Scientist: Which surface does the binder cover? The target is an arsenate reductase from Salinivirgaceae, possibly just one domain of it, and the binder is a nanobody, numbered sequentially along its chain.

Target: MATTVLILSDKNETRSLILEGWLKYYAKSDAEITSAGLESGKLNLIAAKAMMEAVIDITKYKSKALDSLENDNFDHIITLTEEAHKLTLNKFPKAQIHHKPTLHPLNENDEDMEKLKKHRKTVNELEEYAMEFTHKHIRKLI

Starting nanobody: QVQLVESGGGLVQAGGSLRLSCAASGSVFSGNPMGWYRQAPGKQRELVAAIVGPDTIFYADSVKGRFTLSRDNAKNTVYLQMNSLKPEDTAVYYCNVRILRRYWGQGTQVTVSS

Folding the sequences together gives this model.
């Protein structure tokens, strides 16, 4: 059976969708990757643009709230914010919890080029994390 | 180790056509994301066209309808057919594939004269 992974952030708009894209790429069919937020939101198009620059298409991904998930039985949970992490500490007794605090790259006051640069940095950081996570917990990367 | 070699660049008049090739040292293009990128002097490298899924190809808005990406898995080669070329297409064109990490070719120069 495939390994089940939940990625949890505050709104499931940016960081968790980026990591979902990377984990789906690296894990292939060996894992079922789900992302959600403490609240639902809307896919951040700057994040989608930055991921497409890396040739990973997340434009069809949908933001979801944790409460909307039909399945809550996960082998691994990756939390990207302190608030998401605190929520999971006592609620998922069978899951291995991994905390990867990740800075939110969107500042609405930034100019467009600076917004994109910050998103590219997050994309690269989460790619490195996804490679290491996949290799260690899902499938050996060769 | 994967080696990528771009070819097919050169000088062409506006409205003309060029076909770029990216030959790989192994069977890497089936199942792996790959893209053609370009970098004009003084500008950042930008994605031009990419194979993003088994049957899904992305094109940048600036090249849609003019450029066609294709691949020949038997030859471990991808192609970028560039038609109706404009001076704004002048750049060094790079091939990239992602396996465990990104692999880049050395680039091929495309110059489009008016």
């Amino acid at each position: 059976m495939a390994t089940t992974v939940l990625i949890l952030s505050d709104k499931n708009e940016t960081r968790s969708l980026i990591l979902e894209g990377w984990l789906k790429y690296y894990a292939k069919s060996d894992a079922e990757i789900t992302s959600a937020g403490l609240e639902s939101g809307k896919l951040n198009l700057i994040a989608a643009k930055a991921m497409m620059e890396a040739v990973i298409d997340i434009t069809k991904y949908k933001s979801k709230a944790l409460d909307s998930l039909e399945n809550d039985n996960f082998d691994h949970i990756i939390t990207l914010t302190e608030e998401a992490h605190k929520l999971t500490l006592n609620k998922f007794p069978k899951a291995q919890i991994h905390h990867k605090p990740t800075l939110h790259p969107l500042n609405e006051n930034d100019e467009d080029m600076e917004k994109l640069k910050k998103h590219r940095k997050t994309v690269n950081e989460l790619e490195e994390y996804a490679m290491e996570f996949t290799h260690k917990h899902i499938r050996k990367l060769i | 180790q994967v080696q990528l070699v771009e070819s097919g660049g050169g000088l062409v008049q506006a409205g003309g056509s060029l076909r770029l090739s990216c030959a790989a040292s192994g069977s890497v293009f089936s199942g792996n994301p790959m893209g053609w990128y370009r970098q004009a002097p003084g500008k950042q490298r930008e994605l031009v066209a990419a194979i993003v899924g088994p049957d899904t190809i992305f094109y940048a808005d600036s090249v849609k309808g003019r450029f066609t990406l294709s691949r020949d898995n038997a030859k471990n080669t991808v192609y970028l057919q560039m038609n109706s070329l404009k001076p704004e297409d002048t750049a060094v064109y790079y091939c990239n594939v992602r396996i465990l990490r990104r692999y880049w070719g050395q680039g091929t120069q495309v110059t489009v004269s008016s």

Colleague: The patch combines helices and loops. Its helical part includes Trp22, Tyr25, Tyr26, Met52 to Ala54, Glu127 and Met131, while loops supply Lys28, Val55 to Asp57, Leu141 and Ile142. All structures and binding effects here are predictions from modelled interfaces, not measurements. Each design is compared with the reference, the best one so far, beginning with the starting nanobody.

Scientist: What does Ile99Leu do in CDR3?

Colleague: It is predicted to bind more tightly. The starting nanobody has no reliable placement on the target, whereas this design settles with the backbone of Leu99 hydrogen bonded to the target's Tyr25. Moving the side-chain branch away from the backbone may help the loop adopt that shape. This becomes the reference.

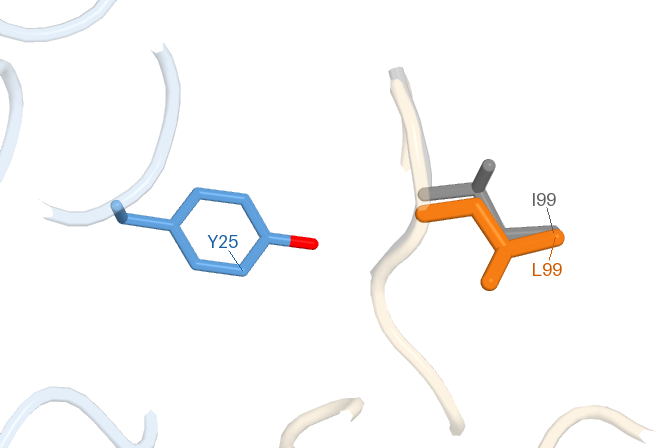
Ile99Leu beside the target's Tyr25, with the old side chain in gray, the new one in orange and target residues in blue. Throughout, dashed lines are the polar contacts of just the one model drawn; the discussion ignores those that don't recur across predictions.

Scientist: And Gly31Ala/Phe58Ile, in CDR1 and CDR2?

Colleague: Predicted affinity decreases sharply. In the reference, Gly31 grazes the target's Lys28 and Phe58 rests against its Met52. With both changed, the model cannot place the binder with confidence. Either mutation could be responsible, and neither is kept.

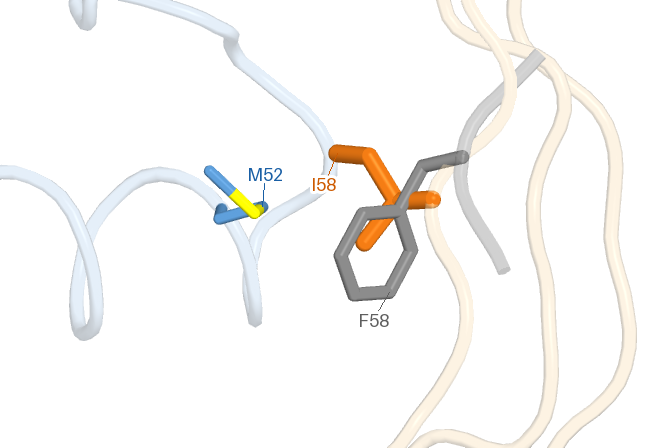
Phe58Ile with the target's Met52.

Scientist: What about Phe58Val alone?

Colleague: That is predicted to bind far more weakly, with no dependable binding position. An aromatic ring offers a broad face to the flexible, sulfur-containing side chain of the target's Met52, and a short, branched valine probably cannot replace it. Phe58 stays.

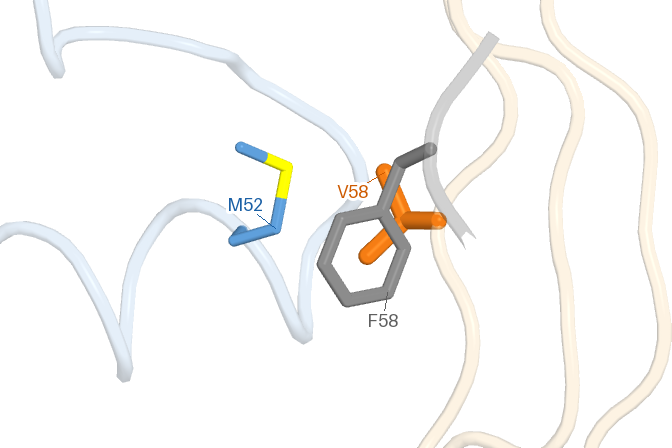
Phe58Val with the target's Met52.

Scientist: How does Ala50Tyr/Leu100Ile fare?

Colleague: It is much less likely to bind, by the model. Ala50 in CDR2 sits against the target's Val55, and Leu100 in CDR3 against its Leu141 and Ile142. The double mutant has no settled placement. Tyrosine is much the bigger change in size, but this pair cannot separate the effects. The reference stands.

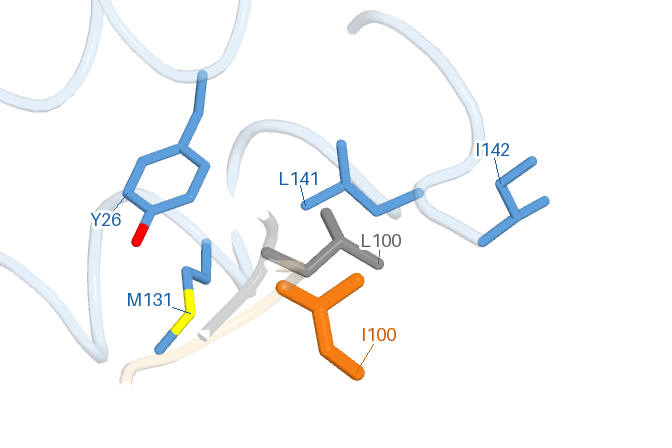
Leu100Ile among the target's Tyr26, Met131, Leu141 and Ile142.

Scientist: Does Met34Leu in CDR1 make a difference?

Colleague: Predicted affinity is about the same. Both residues only brush the target's Val55, so exchanging one hydrophobic side chain for another alters little at the interface. Met34 is retained.

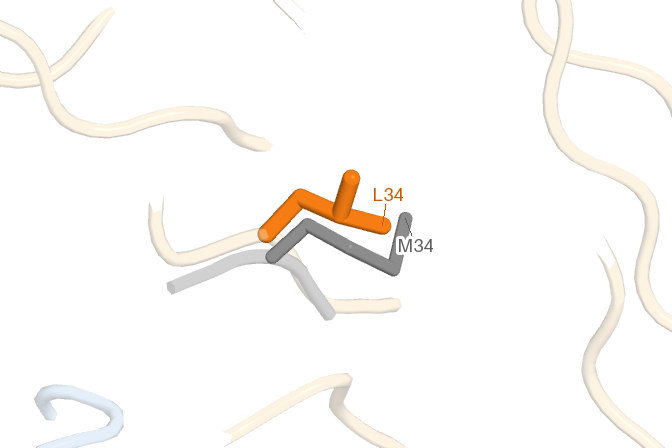
Met34Leu, with no target residue near enough to be drawn.

Scientist: What happens with Leu100Gly?

Colleague: It is predicted to diminish binding greatly. Leu100 lies against the target's Leu141 and Ile142, and with glycine the binder's position becomes uncertain. Glycine both removes the side chain and loosens the backbone, and either could unsettle CDR3. The mutation is dropped.

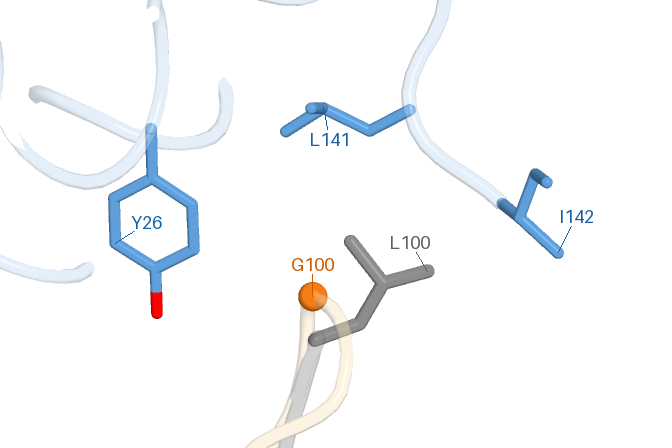
Leu100Gly with the target's Tyr26, Leu141 and Ile142.

Scientist: And Pro33Asn, in CDR1?

Colleague: Predicted affinity increases. Pro33 nestles against the target's Tyr25 and Val55. Asn33 keeps that packing, hydrogen bonds to Tyr25 through its own backbone, and also bonds to the backbone of Val55. Proline has neither a backbone NH nor a polar side chain, which plausibly explains the gain.

Elsewhere, the binder's Gly31 gains a backbone hydrogen bond to the target's Lys28, and its Leu47 and Arg98 now meet Val55, although its Val52 loses contact with the target's Met52. This is the new reference.

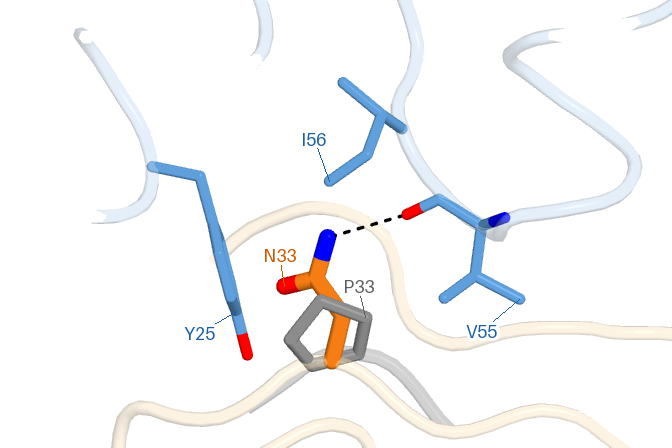
Pro33Asn with the target's Tyr25, Val55 and Ile56.

Scientist: What does Leu100Ile do by itself on this reference?

Colleague: It leaves predicted binding essentially unchanged. Leu100 now touches the target's Met131, Leu141 and Ile142, and isoleucine keeps the latter two. That tolerance casts suspicion on Ala50Tyr in the earlier pair, though the background has changed since. Leu100 stays.

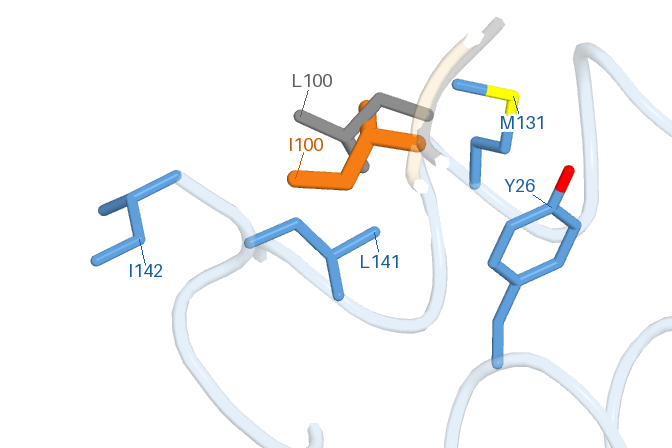
Leu100Ile with the target's Tyr26, Met131, Leu141 and Ile142.

Scientist: How about Asn33Ile/Arg98Tyr?

Colleague: The pair is predicted to bind much more weakly, and no convincing complex emerges. Isoleucine lacks the amide that Asn33 offers the target's Val55 backbone. Arg98, in CDR3, lies against the target's Trp22, Tyr25 and Val55, bonds through its backbone to Tyr25, bonds to the backbone of Ala54, and forms a salt bridge with Glu127. Tyrosine cannot supply that charge. Either loss could matter, and both mutations are discarded.

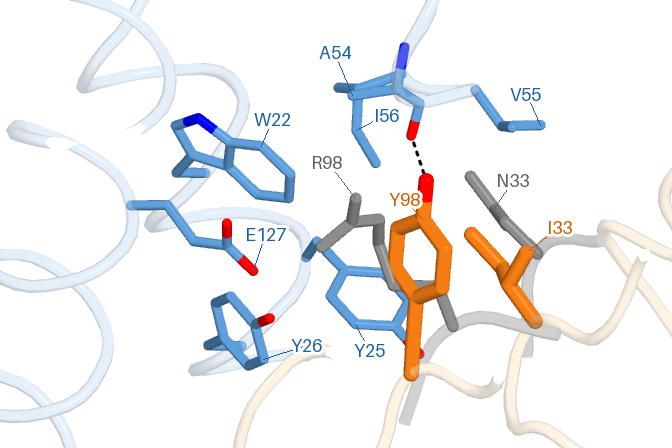
Arg98Tyr and Asn33Ile with target residues including Trp22, Tyr25, Val55 and Glu127.

Scientist: And Ala50Tyr/Arg98Met?

Colleague: By the model, it is far less likely to bind, and its placement is unresolved. Methionine has some of arginine's length but no charge for the target's Glu127, while tyrosine adds bulk where Ala50 meets the target's Val55. The two effects remain entangled, and the reference is unchanged.

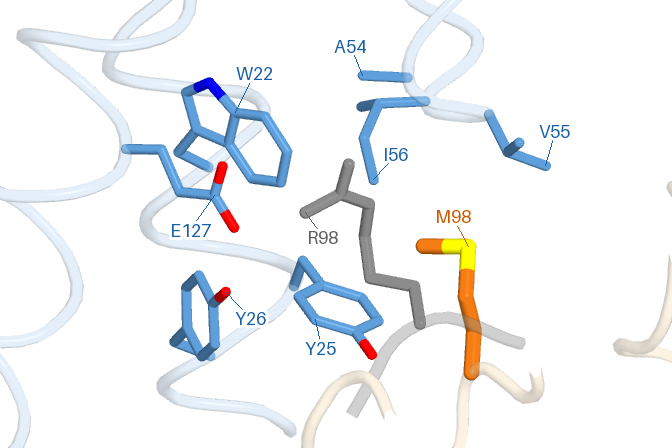
Arg98Met with target residues including Trp22, Tyr25, Ala54 and Glu127.

Scientist: What does Ala50Leu do alone?

Colleague: Predicted affinity decreases steeply, and the binder no longer docks reliably. Leucine would suit the target's Val55 chemically, so size is the likelier problem. Alanine's methyl group already reaches that residue, and anything much larger may disturb the fit around it. Ala50 stays.

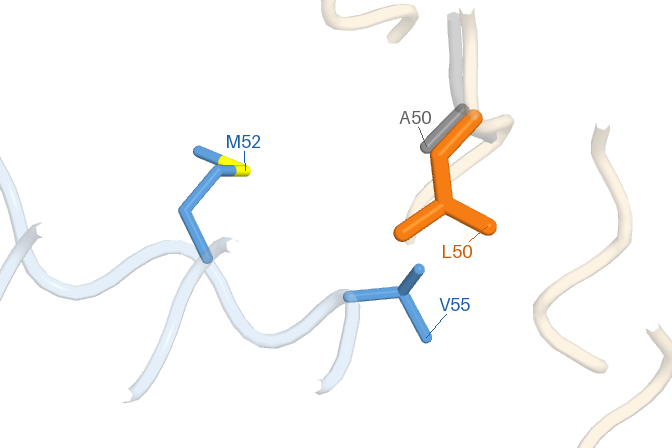
Ala50Leu laid onto the reference's pose, with the target's Met52 and Val55.

Scientist: And Arg98Ser as a single mutation?

Colleague: It is predicted to diminish binding severely, leaving no trustworthy placement. Serine is too short to lie along the target's Trp22 and Tyr25, and has no charge to pair with Glu127. This isolates Arg98 as important, probably for its combination of reach, packing and charge, so it is kept.

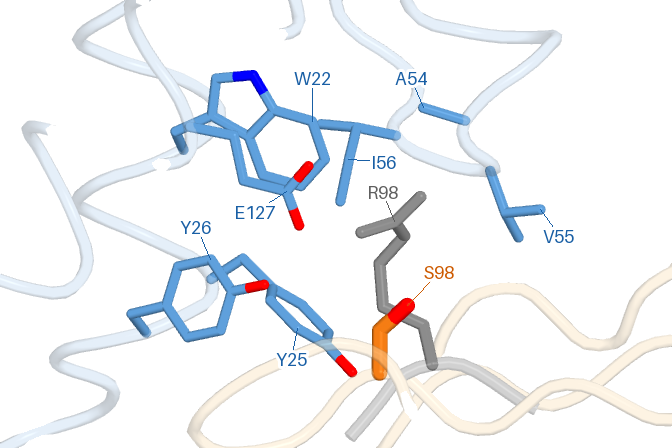
Arg98Ser with target residues including Trp22, Tyr25, Ala54 and Glu127.

Scientist: Where does Leu100Met land?

Colleague: It is predicted to bind about as tightly as the reference. Methionine gives up leucine's packing on the target's Met131, Leu141 and Ile142, and only skims Tyr26 and Met131. The binder's Gly31 also loses its bond to the target's Lys28. The contacts don't explain why this costs so little, but they suggest that no single partner of position 100 is essential. The reference stays.

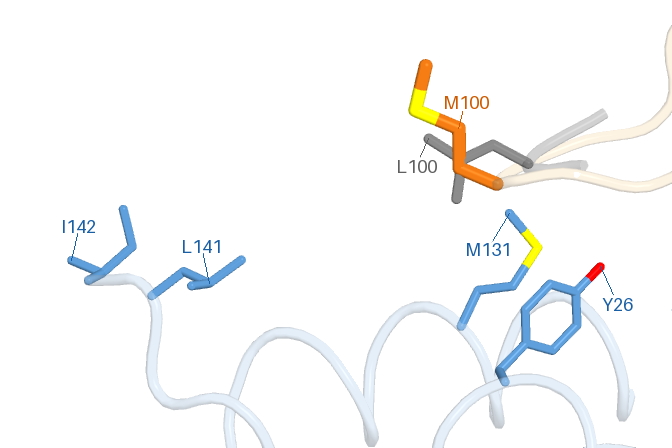
Leu100Met with the target's Tyr26, Met131, Leu141 and Ile142.

Scientist: What about Leu100Val/Arg101Gly, both in CDR3?

Colleague: Together they are predicted to boost binding. Of leucine's partners on the target, Val100 keeps only Leu141. Arg101 has no consistent contact, whereas Gly101 hydrogen bonds through its backbone to the target's Tyr26. Glycine may let the loop bend toward that tyrosine, but neither mutation can be credited separately. Both enter the reference.

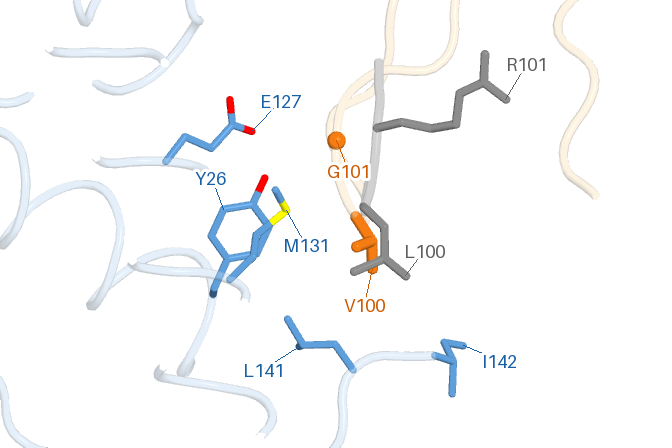
Leu100Val and Arg101Gly with the target's Tyr26, Glu127, Met131, Leu141 and Ile142.

Scientist: How does Ala50Tyr/Leu99Tyr compare?

Colleague: This design is predicted to bind far more weakly. Tyr50 still meets the target's Val55, and Tyr99 makes only glancing contact with Tyr25 and Tyr26, as Leu99 does, plus Ile142. However, the binder's Asn33 loses its packing on Val55, and its Leu47 comes away from the target's Met52. That would fit crowding at position 50, though Tyr99 may contribute. Neither is carried forward.

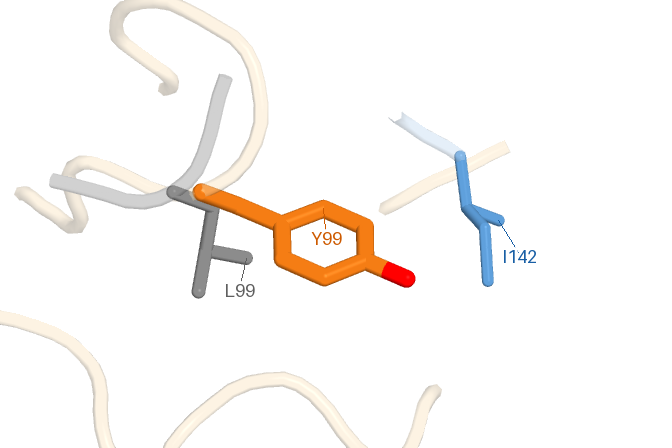
Leu99Tyr with the target's Ile142.

Scientist: And Thr56Ile/Arg98Ile?

Colleague: Predicted affinity decreases, and the binder sits differently on the target. In CDR2, Thr56 lightly touches the target's Asp57, while its replacement grazes the target's Leu45. Ile98 lies against the target's Met52, Val55, Ile56 and Asp57, abandoning arginine's links to Trp22, Tyr25, Ala54 and Glu127. The new packing apparently fails to compensate, though the mutations' shares are unknown. The reference holds.

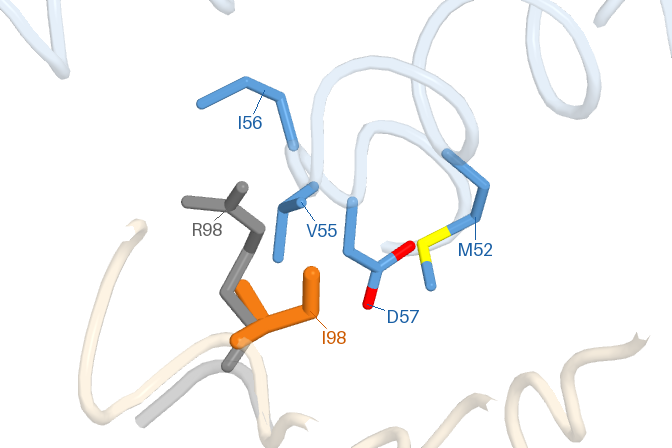
Arg98Ile, with the old binder laid onto the new pose beside the target's Met52, Val55, Ile56 and Asp57.

Scientist: What does Arg102Gln do in CDR3?

Colleague: It is predicted to bind more tightly. Arg102 hydrogen bonds to the backbone of the target's Glu53, while Gln102 has no lasting contact with the target, so these contacts don't account for the improvement. The mutation joins the reference.

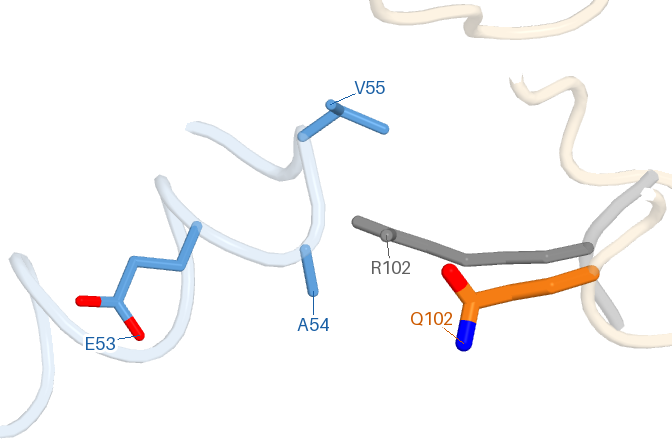
Arg102Gln with the target's Glu53, Ala54 and Val55.

Scientist: Which design is best overall?

Colleague: The one carrying Pro33Asn/Ile99Leu/Leu100Val/Arg101Gly/Arg102Gln. It is predicted to bind far more tightly than the starting nanobody, and its interface is modelled with confidence.

Final nanobody: QVQLVESGGGLVQAGGSLRLSCAASGSVFSGNNMGWYRQAPGKQRELVAAIVGPDTIFYADSVKGRFTLSRDNAKNTVYLQMNSLKPEDTAVYYCNVRLVGQYWGQGTQVTVSS

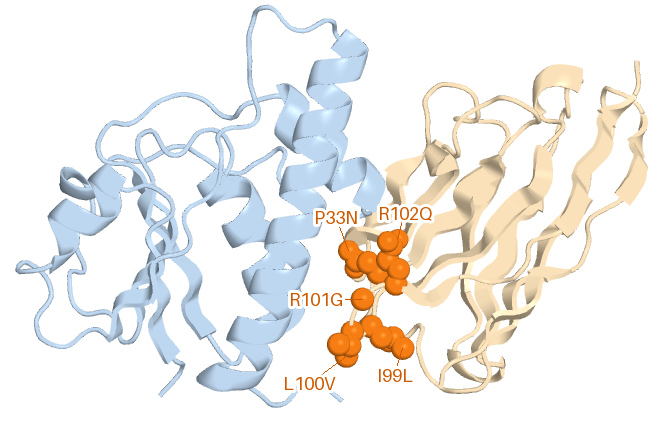
The whole final complex, with the target in pale blue, the binder in pale orange and side chains that differ from the start as orange spheres.

Scientist: So what does this target want from a binder?

Colleague: The predictions favor arginine at binder position 98, lying along the target's Trp22 and Tyr25, bonding to the Ala54 backbone and pairing with Glu127. They favor asparagine at 33, which combines packing with hydrogen bonds to the target's Tyr25 and Val55.

Around the target's Met52 and Val55, they favor a close hydrophobic fit, with a small alanine at binder position 50 and an aromatic phenylalanine at 58. The binder's Val52 and framework Leu47 add packing there, and its framework Tyr37 bonds to the target's Glu53 backbone, though these are untested by mutation.

In CDR3, the predictions favor leucine over isoleucine at 99, a hydrophobic side chain at 100 near the target's Leu141, and glutamine over arginine at 102. The binder's Gly31 and Gly101 offer backbone hydrogen bonds to the target's Lys28 and Tyr26, with Gly101 supported only alongside Val100. The changes to avoid, by the model, are replacing Arg98, adding bulk at 50, shrinking Phe58 and stripping position 100 down to glycine.